The target, a lipoate--protein ligase from Candidatus Naiadarchaeales: MKTKSSEKIAGGKLVRVELDFESKINSAKITGDFFMHPETVIEDLEKSLKGLSAAAEQIEIKNKLDKIISEKNATLYGVTTDDIARVAKTALGVKQ

The starting nanobody: QVQLQESGGGLVQAGGSLRLSCAASGTDFRLNPYGWYRQAPGKERELVAGILVSGEAVYADSVKSRFTISRDNAKNTVYLQMNSLKPEDTAVYYCAARNYEEGFNLYWGQGTQVTVSS

The site centers on target residues G32, D33, F34 and F35, flanked by K13, L14 and Y77 on strands and by helical E39 and I42. Numbering is sequential along each chain, and mutations are always in the nanobody. All structures and binding effects here are computed, not measured.

## Mutant 1

Q: In the starting design, our first reference, G50 grazes target F35 and L106 contacts target E39. What do G50Y and L106T do?

A: Predicted affinity falls sharply. No reliable complex emerges, so contacts cannot explain the loss, though tyrosine may crowd the space around position 50.

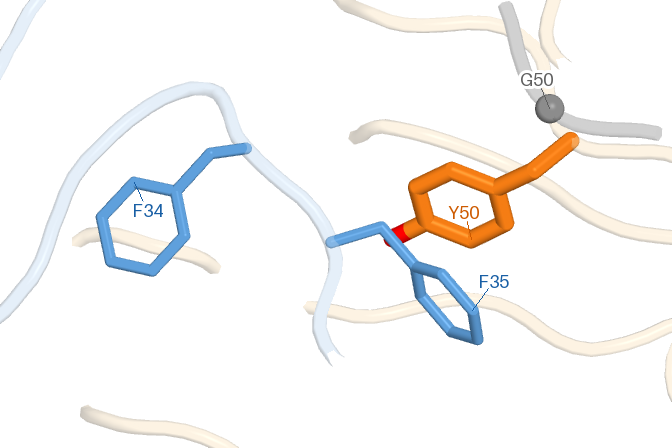
G50Y near target F34 and F35, with the old side chain gray, the new one orange and target residues blue. These views use one predicted model apiece and draw its polar contacts as dashes; some don't hold up in repeat predictions, and the text doesn't count them.

## Mutant 2

Q: Y100 in CDR3 rests against target L14 and G32. How does Y100V fare?

A: It is predicted to be harmless. Valine keeps target G32 and trades L14 for D33, suggesting that the aromatic ring is dispensable. Without a gain, the reference stays.

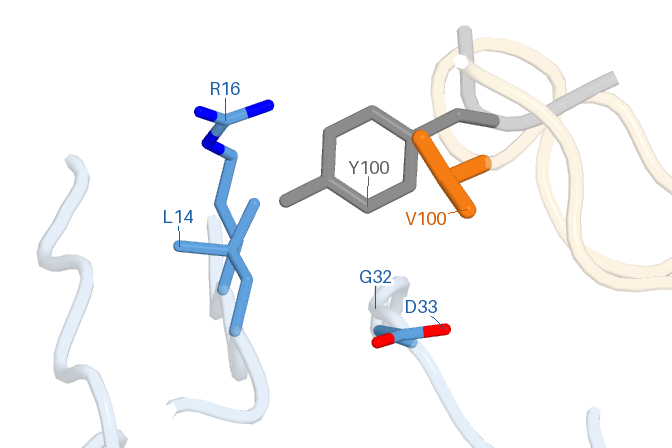
Y100V beside target L14, R16, G32 and D33.

## Mutant 3

Q: E101 in CDR3 only brushes target K29. What happens with E101L?

A: Predicted affinity rises, and E101L joins the reference. Leucine lightly touches target L14, R16 and T31. It may suit their nonpolar portions better than glutamate would, but such faint contacts explain little.

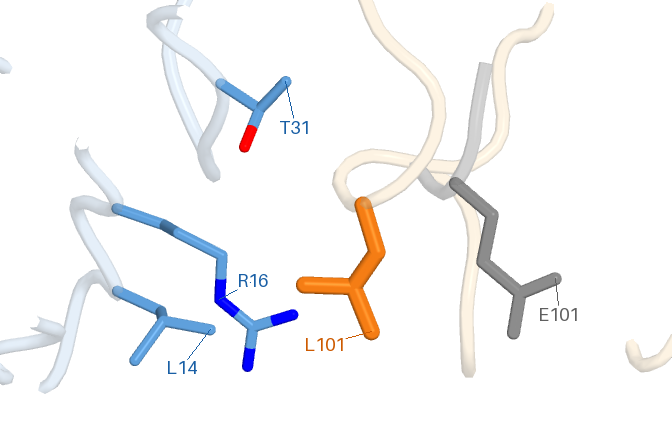
E101L beside target L14, R16 and T31.

## Mutant 4

Q: Y100 now contacts target L14, G32 and D33, with a hydrogen bond between its backbone and that of G32. Does Y100I matter?

A: Predicted affinity holds steady, and the reference stands. Isoleucine preserves all these contacts, including the hydrogen bond, which needs no side-chain atoms.

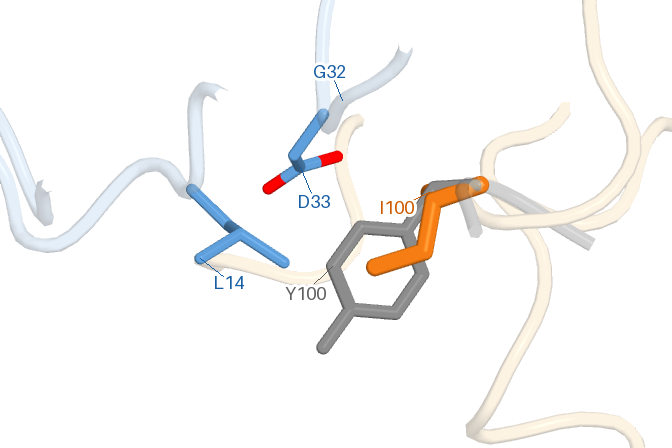
Y100I with target L14, G32 and D33.

## Mutant 5

Q: P33 in CDR1 contacts target F35. In CDR3, R98 hydrogen-bonds to the target backbone at G32 and F34, and F104 meets target F34 and I42. What if P33Q, R98E and F104T accompany Y100I?

A: This is expected to be a weaker binder. Q33 gains a hydrogen bond to the target's F34 backbone, but E98 makes no lasting contact and T104 retains only target I42. Glutamate cannot donate arginine's hydrogen bonds, one plausible cause among several.

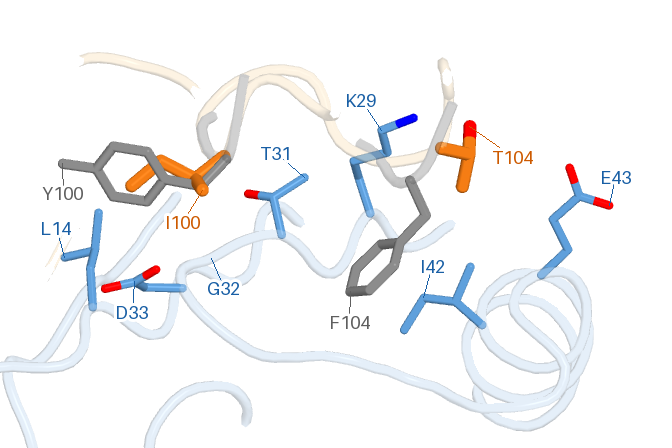
Y100I and F104T near target L14, G32, D33 and I42.

## Mutant 6

Q: Y34 skims target F35, R98 and Y100 bond to the target backbone, and N105 has no stable partner. What comes of Y34V, R98D, Y100E and N105R?

A: The combination is predicted to be very harmful. R105 forms a salt bridge with target E46, but D98 and E100 lose the backbone hydrogen bonds and almost all contact. Acidic side chains may be unwelcome so near target D33.

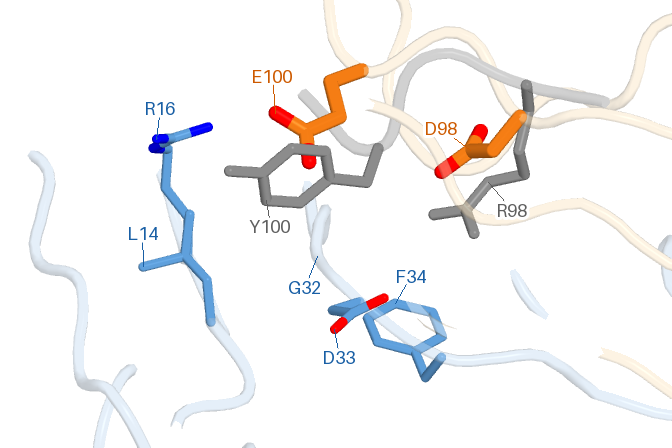
Y100E and R98D near target R16, G32, D33 and F34.

## Mutant 7

Q: In CDR2, L52 contacts target K13 and D33 through F35, S54 meets target K13 and D33, and V58 touches target Y77. How do L52H, S54H and V58W fare with Y34W, near target F35?

A: Predicted affinity drops steeply. The binder cannot be placed with confidence, so crowding by the new rings is only a guess.

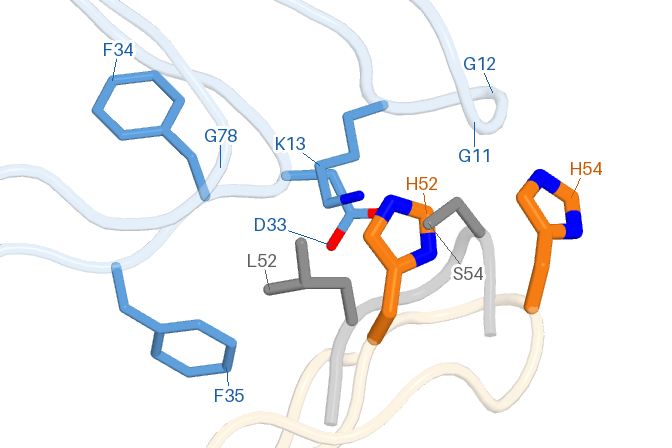
L52H and S54H near target K13, D33, F34 and F35.

## Mutant 8

Q: I51 grazes target F35, while L52, Y100 and L106 lie against target F35, G32 and E39, respectively. What about I51P, L52P, Y100V and L106F?

A: A much weaker binder is expected, with no trustworthy structure to inspect. Consecutive prolines could distort CDR2, since proline restricts the backbone and lacks an amide hydrogen.

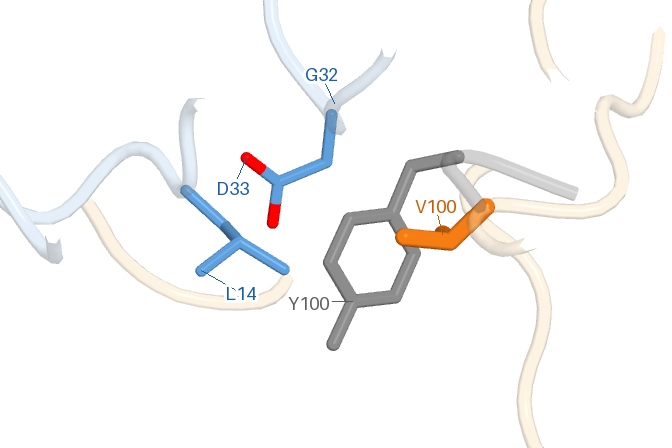
Y100V beside target L14, G32 and D33.

## Mutant 9

Q: Y34 in CDR1 makes only glancing contact with target F35. What does Y34V do alone?

A: The mutation is predicted to be harmless and is not kept. Valine's contact is equally faint, suggesting that this side chain contributes little.

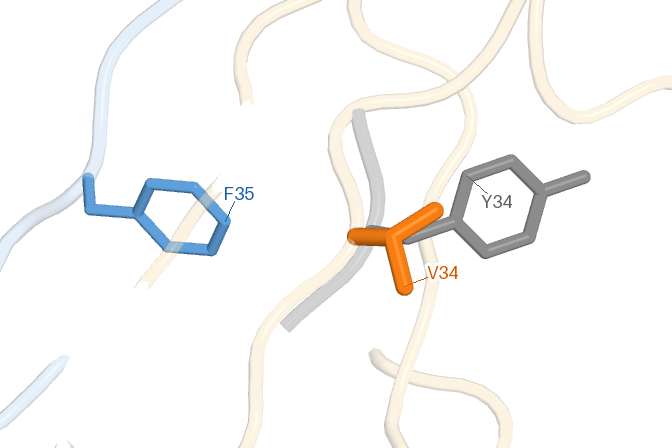
Y34V beside target F35.

## Mutant 10

Q: P33 touches target F35, and Y100 lies along target L14, G32 and D33. What follows from pairing P33L with Y100I?

A: The pair is predicted to be helpful, and both enter the reference. L33 reaches target D33 and F34 as well as F35, while I100 keeps the existing contacts. Because Y100I alone is neutral, leucine's broader nonpolar contact probably supplies the gain.

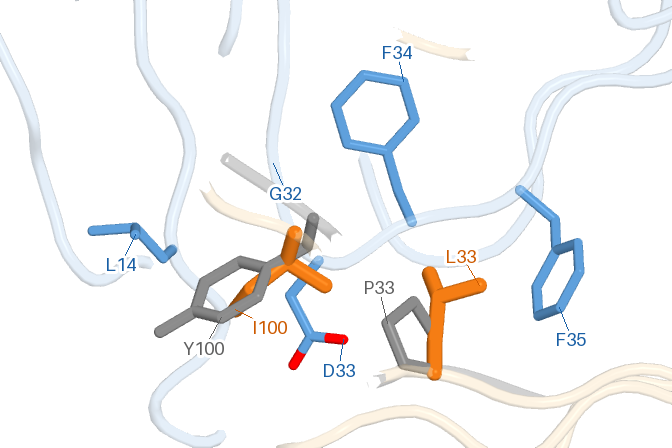
Y100I and P33L with target L14, G32, D33, F34 and F35.

## Mutant 11

Q: L33 and L52 both cover target D33 through F35, and L52 also meets target K13. How do L33R and L52I fare?

A: Predicted affinity falls a long way. R33 gains a salt bridge with target E39 but leaves D33, and neither new side chain reaches target F34. The ion pair apparently cannot repay the lost packing, though either mutation could be responsible.

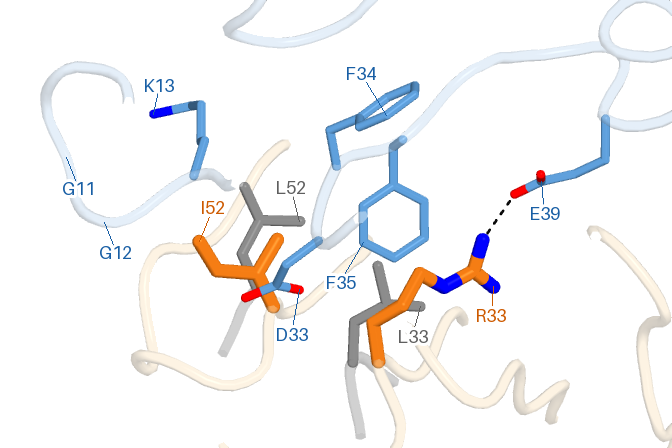
L52I and L33R near target K13, D33, F34, F35 and E39.

## Mutant 12

Q: F104 in CDR3 sits against target F34 and I42. What does F104M change?

A: Predicted affinity is about the same, so F104 stays. Methionine reaches the same residues, suggesting that a flexible hydrophobic chain can stand in for the ring.

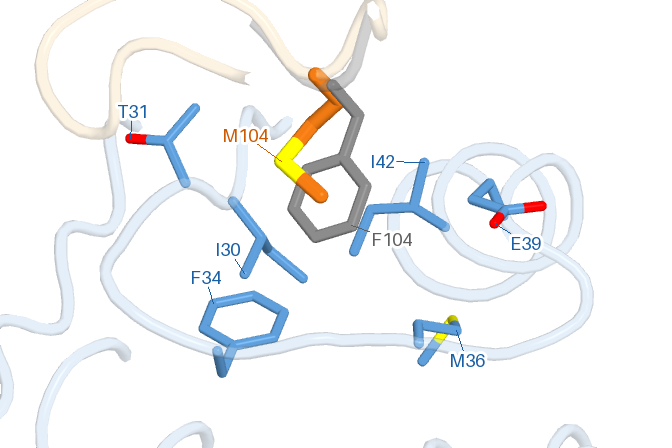
F104M among target F34, M36, E39 and I42.

## Mutant 13

Q: D28 in CDR1 has no persistent contact with the target. Does D28T make a difference?

A: It is predicted to be harmless, leaving the reference unchanged. Threonine finds no partner either, which probably explains why removing the charge matters so little.

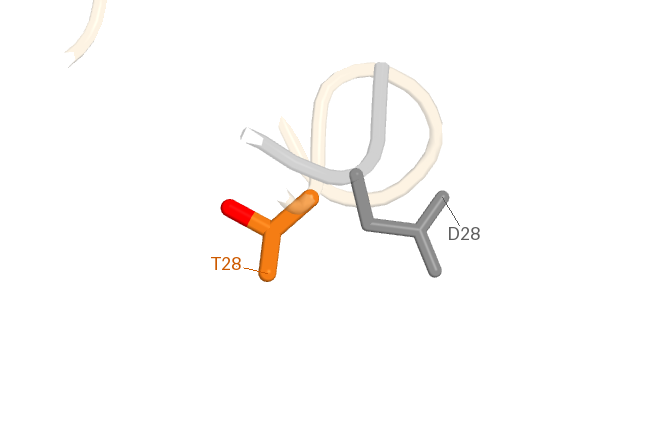
D28T, with no target residue close enough to draw.

## Mutant 14

Q: D28 and L31 in CDR1 and N99 in CDR3 lack stable target contacts, and Y34 only brushes target F35. What do D28T, L31I, Y34V and N99R do together?

A: This mutant is expected to be a stronger binder and becomes the reference. The mutated residues gain no contacts, but V58 now meets target F35, and L101 settles against target L14 and R16. The loops may have shifted, although no single mutation can be credited.

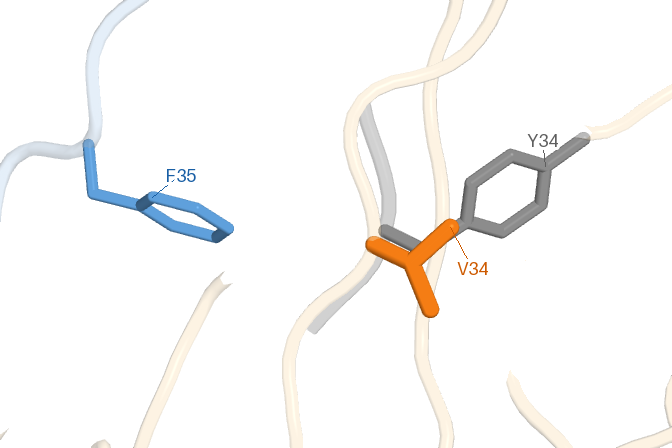
Y34V next to target F35.

## Mutant 15

Q: L33 and V58 share target F35, R98 bonds to the target backbone, and L106 touches target E39. What is the effect of L33Y, V58I, R98Y and L106I?

A: The set is predicted to be very harmful. There is no dependable complex to show why, but losing arginine's hydrogen bonds and adding bulky rings are both plausible causes.

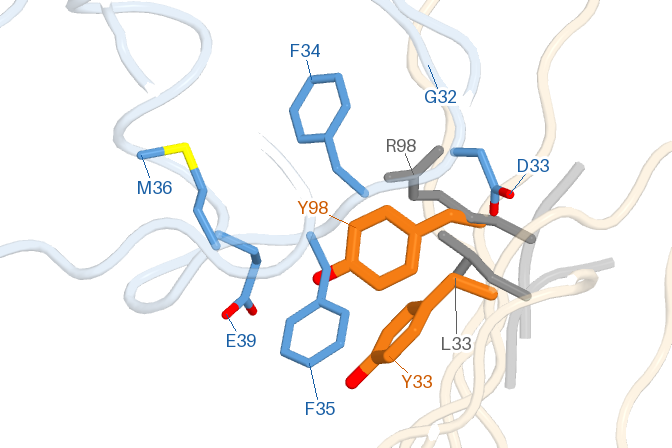
L33Y and R98Y near target G32, D33, F34 and F35.

## Mutant 16

Q: In CDR2, G50 skims target F35, while L52 spans target K13 and D33 through F35. What happens with G50Y and L52P?

A: Predicted affinity plunges. Y50 contacts target F34, F35 and Y77 and hydrogen-bonds to the Y77 backbone, but P52 retains only target K13. Framework residues Y37 and L47 lose target E39 and H37, respectively, suggesting that the binder sits differently.

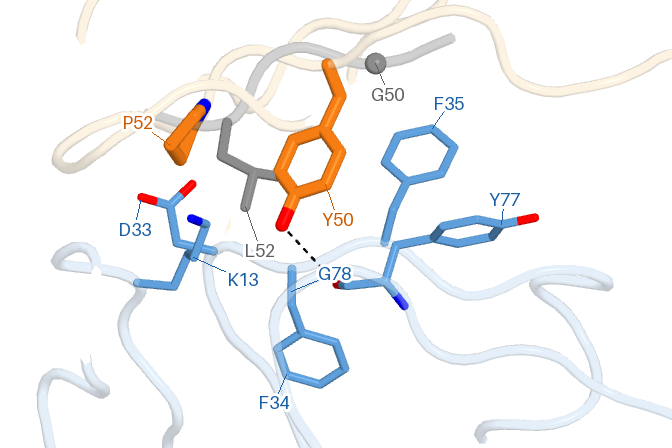
L52P and G50Y with target K13, D33, F34, F35 and Y77.

## Mutant 17

Q: S54 in CDR2 touches target K13 and hydrogen-bonds through its backbone to target D33. How does S54K fare?

A: A weaker binder is expected, so S54 stays. Lysine keeps both interactions and adds target G12, so lost contacts are no explanation. Repulsion from the positive charge on target K13 may be the cost.

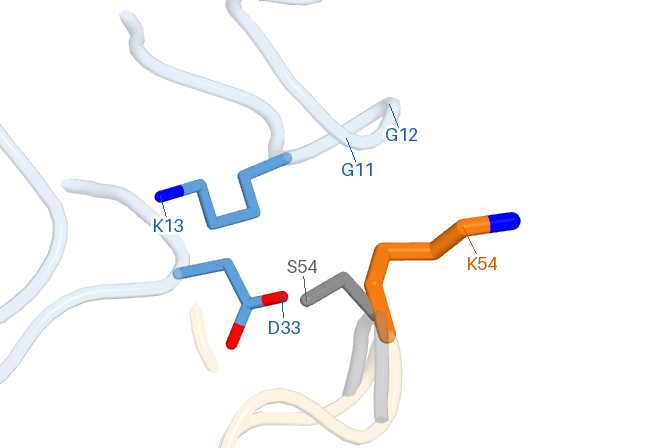
S54K beside target G11, G12, K13 and D33.

## What this target wants

The best design is mutant 14, carrying D28T, L31I, P33L, Y34V, N99R, Y100I and E101L. Its interface is confidently modelled, and its predicted affinity is far above that of the start.

Its sequence: QVQLQESGGGLVQAGGSLRLSCAASGTTFRINLVGWYRQAPGKERELVAGILVSGEAVYADSVKSRFTISRDNAKNTVYLQMNSLKPEDTAVYYCAARRILEGFNLYWGQGTQVTVSS

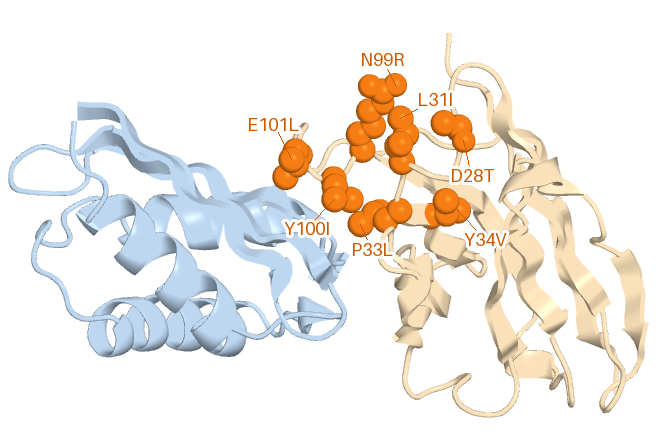
The final complex, with the target pale blue, the binder pale orange and side chains that differ from the start as orange spheres.

The predictions favor hydrophobic cover around target F34 and F35, supplied by binder L33, L47, L52, V58 and either phenylalanine or methionine at 104. Nearby, L101 lies against target L14 and R16, while binder position 100 accepts tyrosine, valine or isoleucine.

Polar contacts complete the favored interface. Binder R98 hydrogen-bonds to the target backbone at G32 and F34, the backbones of V53 and S54 bond to target D33, E56 pairs with target K13, and Y37 bonds to target E39.

The predictions argue against lysine at binder position 54. They also disfavor every mutant that replaces R98, L52 or L106 or puts tyrosine at 50, although these changes appear only in combinations. A new salt bridge does not rescue predicted affinity in the mutants that give up central packing or backbone hydrogen bonds.